# Fitting a nanobody to the helices of a YerC/YecD protein

The site on this bacterial TrpR-like protein, YerC/YecD, posed a mixed chemical problem. Its helices displayed large aromatic side chains among lysines, arginines and glutamates, so a binder had to cover greasy rings while leaving nearby charges paired or hydrated. All structures and binding effects here were computed, so they are presumably sensible guesses, but none was measured.

Target sequence: MRKSQNQLNVSFKRQIEKTLAQAIADFNNLKEVNNFLKDFLTETEYEIFAKRLAVAYWLKKGRSYQNIKQNIKVSSATIAEVKQVMQKEGFKLALKKVEAEEWSNQWAERIMKFRKRIK

Starting nanobody: QVQLVESGGGLVQPGGSLRLSCAASGRDLESVVFLAMAWFRQAPGQGLEAVATIDLLLLDTYYADSVKGRFTISRDNSKNTLYLQMNSLRAEDTAVYYCAANARGRSLEDYWGQGTLVTVSS

In silico complex, binder last:
Amino acid sequence: MRKSQNQLNVSFKRQIEKTLAQAIADFNNLKEVNNFLKDFLTETEYEIFAKRLAVAYWLKKGRSYQNIKQNIKVSSATIAEVKQVMQKEGFKLALKKVEAEEWSNQWAERIMKFRKRIK
Amino acid sequence: QVQLVESGGGLVQPGGSLRLSCAASGRDLESVVFLAMAWFRQAPGQGLEAVATIDLLLLDTYYADSVKGRFTISRDNSKNTLYLQMNSLRAEDTAVYYCAANARGRSLEDYWGQGTLVTVSS
Repeated sequence: MRKSQNQLNVSFKRQIEKTLAQAIADFNNLKEVNNFLKDFLTETEYEIFAKRLAVAYWLKKGRSYQNIKQNIKVSSATIAEVKQVMQKEGFKLALKKVEAEEWSNQWAERIMKFRKRIK
Repeated sequence: QVQLVESGGGLVQPGGSLRLSCAASGRDLESVVFLAMAWFRQAPGQGLEAVATIDLLLLDTYYADSVKGRFTISRDNSKNTLYLQMNSLRAEDTAVYYCAANARGRSLEDYWGQGTLVTVSS
């Protein structure tokens, strides 16, 4: 089979990929990033990216394939693909950024902060 | 900043129902993502008690044993409003109820409402 004539030169491909990453890194806040994602991506691309992150997070928290399919509305094939790649370093970094502190495990800390505010 | 405002408190007879609301507002609302929200309460002469929580990404809920089966936490996706449906109210449910949220902007921060009084009395 012949190679596609749409292949980029390797050096130029790396340049445009790095340019994109740098533009994303230079955004100042959530509002700017949200506007970029909504306008730059198609609706389908944005949904795929958002679901991919959510699937990875639910897998990390031990949720079953059935539970993920029903709530996130993805196929078992999608879940399996995410499971294969979620251990890569860049994916682990993203998962650390979305991990919230569990509220149920921090009752004492929340209560102490609240007491200080009302006194 | 972000502000949480509770409403729906009042006087109700034992066995009655109330629905509390917590509306989020403020000029910085678009600059944060809420990760979890909760209802806390403080009865006269008592410490602060966690009543119900919701994790907004995992969709997990938690209820104190004292309210389980009677209270329901929920959220209106379109209005950034948290609810607490309180059914089969008892005298021991009398308290000031507070809405709280954990949100990420530049850092993780907690927001608390001013409280709304619920009195359950004959």

Residues are numbered sequentially along each chain, not by an antibody scheme. Initially, the binder's CDR2 loop lay against target Y57, W58, K61 and R63, while its other loops and framework covered the helix bearing target W103, W107 and F114. Each mutant was compared with its parent, the best design up to that point.

## Mutant 1

A36F, L58F, L108Y and D110E together were predicted to weaken binding, so the parent was kept. Binder A36 had rested on target W103, and binder L58 against target Y57, W58 and K61. Binder L108 had touched target E101, while D110 formed salt bridges to target R110 and K113. Every substitution added bulk, so crowding was plausible, but the mutant could not be placed reliably.

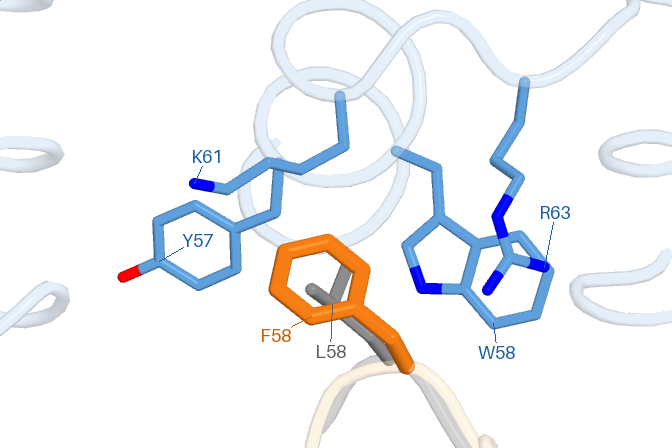
Binder L58F beside target Y57, W58, K61 and R63, with the old side chain gray, the new one orange and target residues blue. In every panel, a dashed line is a polar contact in that particular model; the discussion ignores those that don't recur across predictions.

## Mutant 2

The combination T53M, L58G, D60L and R106K was expected to hurt badly and was dropped. No dependable complex emerged. Glycine removed the side chain that had lain against target Y57 and W58, and leucine could not replace the salt bridge from binder D60 to target R63. Losing both may have loosened CDR2.

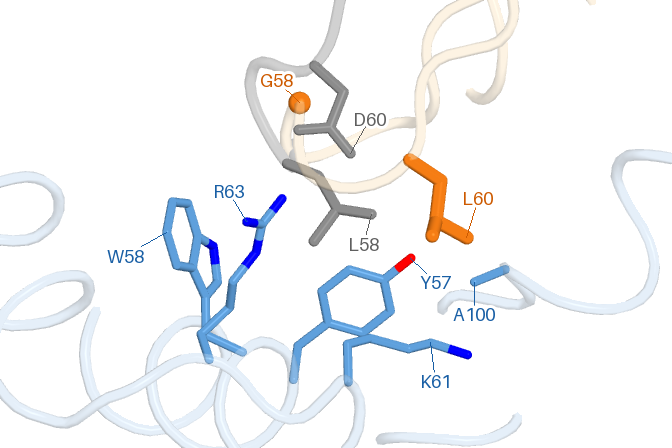
Binder L58G and D60L near target Y57, W58, K61 and R63.

## Mutant 3

With S31M, V32F and L58R, binding was predicted to weaken, and the parent stayed. Binder S31 and V32 had only grazed target L30, whereas L58 was well engaged. Arginine there would bring positive charge near target K61 and R63, although the mutant's placement was too uncertain to confirm repulsion.

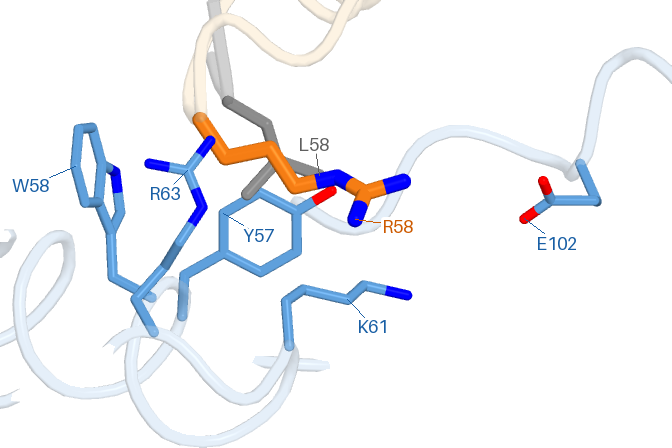
Binder L58R with target Y57, W58, K61 and R63.

## Mutant 4

V33F, A38W, L57M and R104E were predicted to impair binding severely and were discarded. In the parent, binder A38 had touched target W103, and binder L57 had touched target Y57. Tryptophan may have overfilled the space occupied by alanine, but without a trustworthy structure the cause remained open.

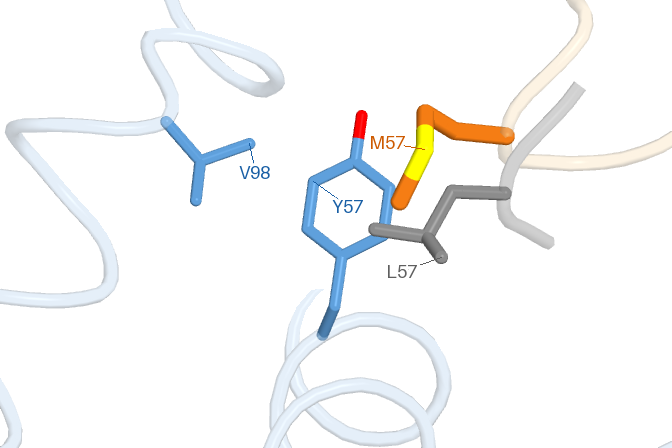
Binder L57M beside target Y57 and V98.

## Mutant 5

The substitutions L58K, Y62E and D110E were expected to hurt, leaving the parent in place. They put charges where binder L58 had met target Y57 and W58, and where binder Y62 had met target W107. Burying a charge costs hydration energy, which offered a possible reason, though the binding geometry was unresolved.

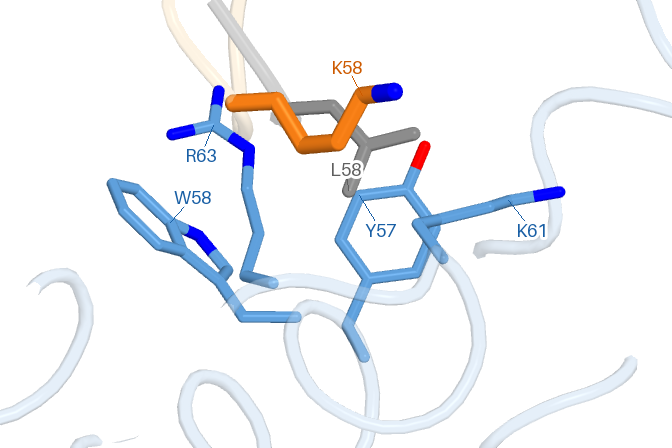
Binder L58K among target Y57, W58, K61 and R63.

## Mutant 6

Together, V33L, L58K, D110Y and Y111W were predicted to weaken binding and were not retained. Again no reliable arrangement was found. Lysine probably suited the site of binder L58 poorly, and tyrosine lacked the charge with which binder D110 had paired with target R110 and K113.

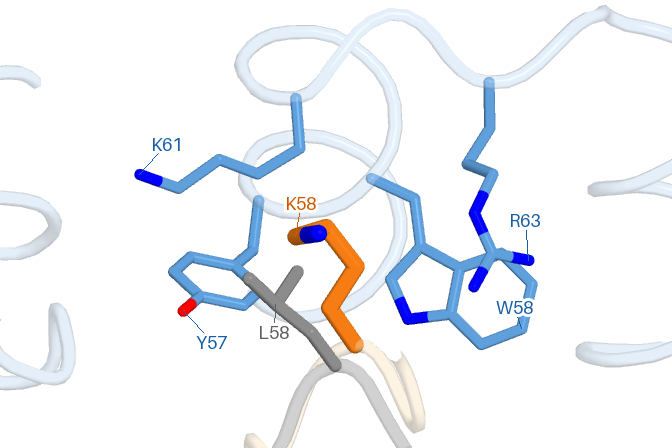
Binder L58K and the surrounding target Y57, W58, K61 and R63.

## Mutant 7

E30A, T53I and N102Y were predicted to improve binding, and this mutant became the parent. Binder I53 reached target W103, where threonine had made no consistent contact. Binder Y102 kept asparagine's contact with target W103 and extended to Q106 and W107. Binder position 30 stayed peripheral.

The nanobody also shifted, gaining a hydrogen bond from its D55 to target W103 and losing the salt bridge from its D110 to target R110. Better coverage of the tryptophans may have outweighed the losses, but no substitution was tested alone.

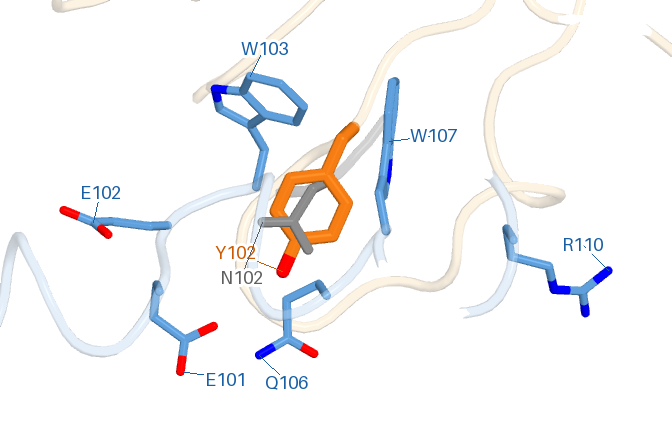
Binder N102Y near target W103, Q106, W107 and R110.

## Mutant 8

A36V, Y62N and Y102R were expected to hurt, so the parent remained mutant 7. In a shifted complex, binder V36 met target W107 instead of W103, and binder N62 barely reached the W103 ring that tyrosine had covered. Binder R102 gave up tyrosine's packing and sat near target R110. Lost aromatic contact and repulsion between like charges could both have contributed.

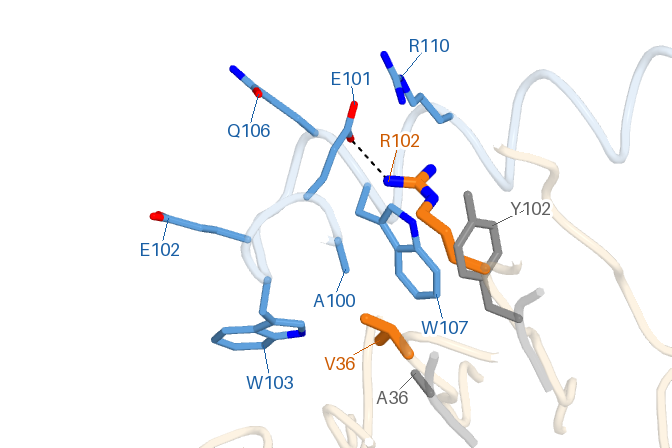
Binder Y102R and A36V with target W103, Q106, W107 and R110.

## Mutant 9

The set S31G, A36L, L58T and G105I was predicted to impair binding greatly and was rejected. The mutant had no credible placement. Threonine offered less nonpolar surface to target Y57 and W58. Binder G105 had made a backbone hydrogen bond to target E101, and isoleucine, with its more restricted backbone, may have distorted that loop.

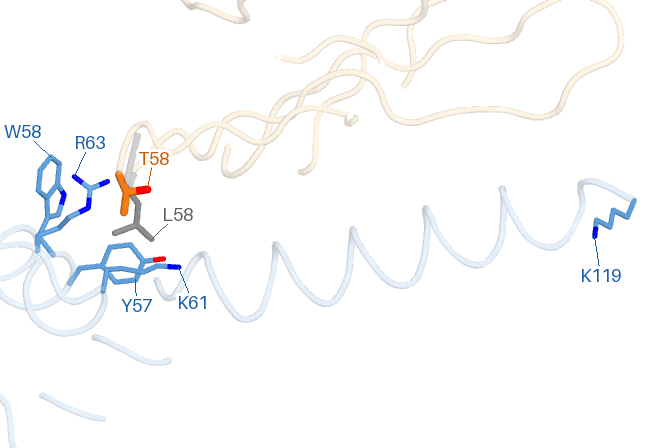
Binder L58T beside target Y57, W58, K61 and R63.

## Mutant 10

A30D, S31N, V33L and D55N were predicted to strengthen binding, and all were carried forward. Where serine had only brushed the surface, binder N31 lay against target N29 and K31 and hydrogen-bonded to the backbone of target L30 and K31. The amide's longer reach may have helped.

Binder D30 remained marginal, L33 drew back from target L30, and binder N55 lost aspartate's hydrogen bond to target W103. As the nanobody moved, its A50, Y98 and L108 gained contacts with target M112, I118 and F114, respectively, so the benefit could also have arisen elsewhere.

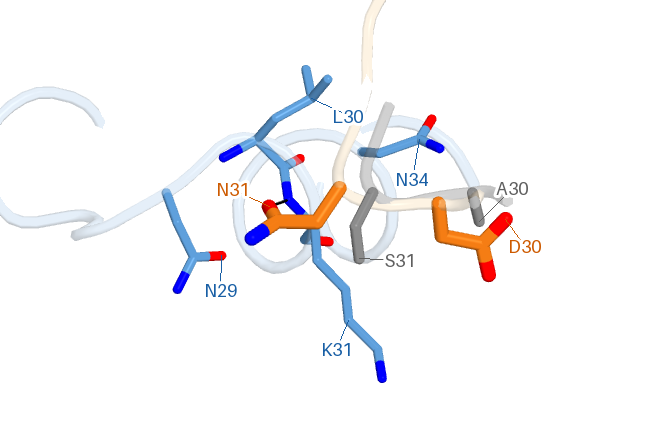
Binder S31N and A30D near target N29, L30, K31 and N34.

## Mutant 11

N31S, L33V and A36S were expected to hurt, and mutant 10 remained the parent. Binder V33 regained target L30, and binder S36 touched target W103 and W107, but serine at binder position 31 lost the hydrogen bonds to the target backbone. This supported a role for asparagine without isolating it, since a shift also took binder L108 and W112 off target F114.

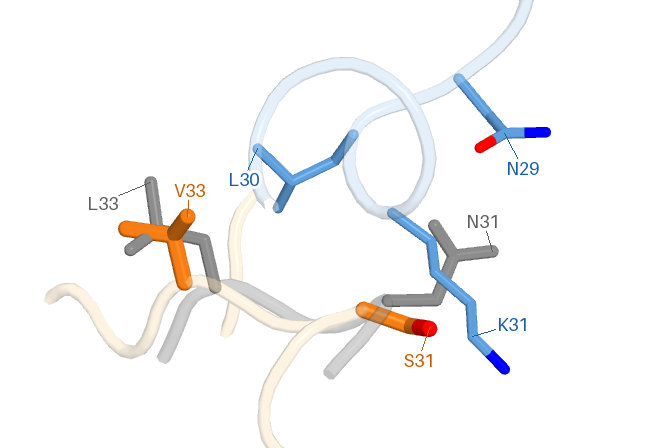
Binder N31S and L33V beside target N29, L30 and K31.

## Mutant 12

With L33D, L58F, Y62V and L108T, binding was predicted to weaken sharply, and the parent was unchanged. No convincing complex was obtained. Rigid phenylalanine may have fitted poorly beside target Y57 and W58, while threonine was a small, polar substitute for binder L108, which had covered target I111 and F114.

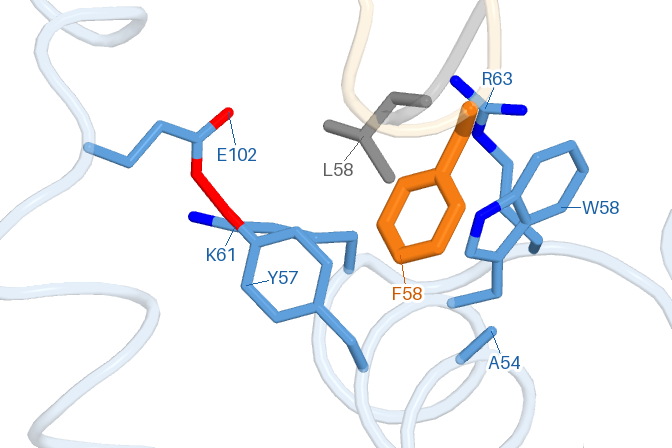
Binder L58F, overlaid on the parent's pose, with target Y57, W58, K61 and R63.

## Mutant 13

L58V, D60Y and E109I were predicted to impair binding and were set aside. Binder V58 kept leucine's partners, including the backbone hydrogen bond to target R63. Binder Y60 traded the salt bridge with target R63 for packing against it and a hydrogen bond to the backbone of target K61. Binder I109 lost glutamate's contact with target F114, and the nanobody shifted. The missing charge pair was one plausible cost among several.

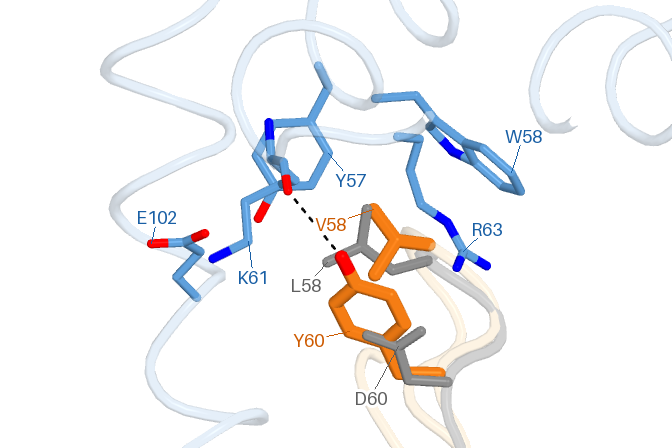
Binder L58V and D60Y near target Y57, W58, K61 and R63.

## Mutant 14

I53T, L57Y, Y62V and Y102L were expected to help, making this mutant the new parent. Binder Y57 preserved leucine's contact with target Y57 and its backbone hydrogen bond to target W58. It also reached target A54 and V98 and hydrogen-bonded to the A54 backbone, suggesting room for a long ring with a polar tip.

Binder T53 met target W107, whereas isoleucine had by then lain on target A108. Binder L102 also met W107, replacing a tyrosine that had lost steady contact. Neither residue at binder position 62 engaged the target consistently. The gain could not be assigned to any single substitution.

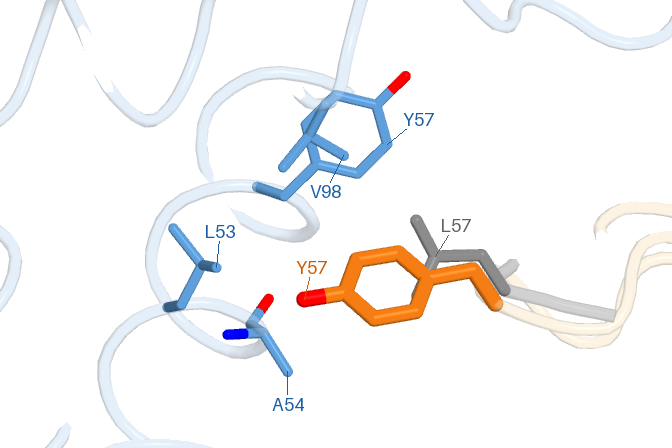
Binder L57Y among target L53, A54, Y57 and V98.

## Mutant 15

N55P, R104N and L108V were predicted to weaken binding substantially, so the parent was retained. Binder N104 lost arginine's salt bridge to target E101, although binder V108 gained contacts with target Q106 and R110. The complex shifted, and binder Y57 lost its hydrogen bonds to target A54 and W58 and its contact with V98. Proline may have reshaped CDR2, despite making little contact itself.

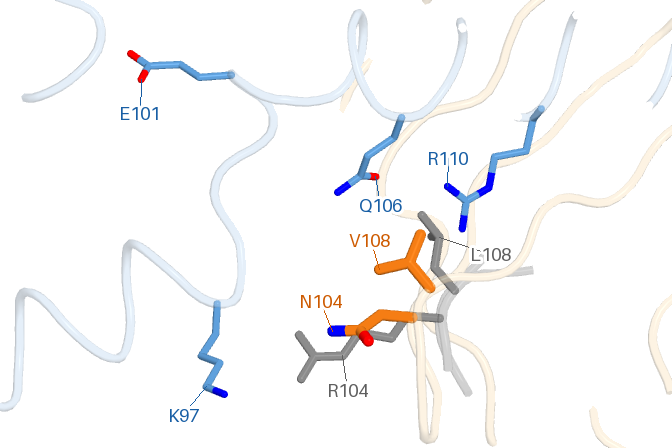
Binder L108V and R104N with target K97, E101, Q106 and R110.

## The resulting design

Mutant 14 was the best overall. It was predicted to bind far better than the starting nanobody, with moderate confidence in its modelled interface. Its net substitutions were E30D, S31N, V33L, D55N, L57Y, Y62V and N102L.

Final sequence: QVQLVESGGGLVQPGGSLRLSCAASGRDLDNVLFLAMAWFRQAPGQGLEAVATINLYLLDTVYADSVKGRFTISRDNSKNTLYLQMNSLRAEDTAVYYCAALARGRSLEDYWGQGTLVTVSS

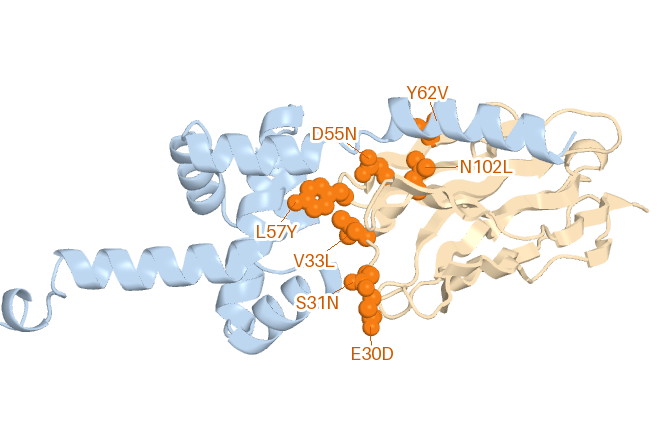
The final complex, with the target pale blue, the binder pale orange and side chains that differ from the start as orange spheres.

## What this target wants

The predictions favored a hydrophobic CDR2 with a charged edge. Binder Y57 lay by target A54, Y57 and V98, binder L58 and L59 met target W58, and binder D60 paired with target R63. Every mutant replacing binder L58 fared worse, although each also carried other substitutions.

Along the other helix, they favored small or aliphatic side chains around target W107, supplied by binder A38, T53, A100 and L102. Larger hydrophobic framework residues, binder F40, L48 and W112, covered target I111, F114 and I118. At the margins, the preferred design had an amide at binder position 31 to hydrogen-bond with the target backbone, and arginine at binder position 104 to pair with target E101.

The predictions argued against removing the salt bridges to target R63 and E101, placing positive charge beside target K61, R63 or R110, adding great bulk at binder position 38, and putting proline at binder position 55. Because substitutions always came in groups, each of these preferences remained an inference.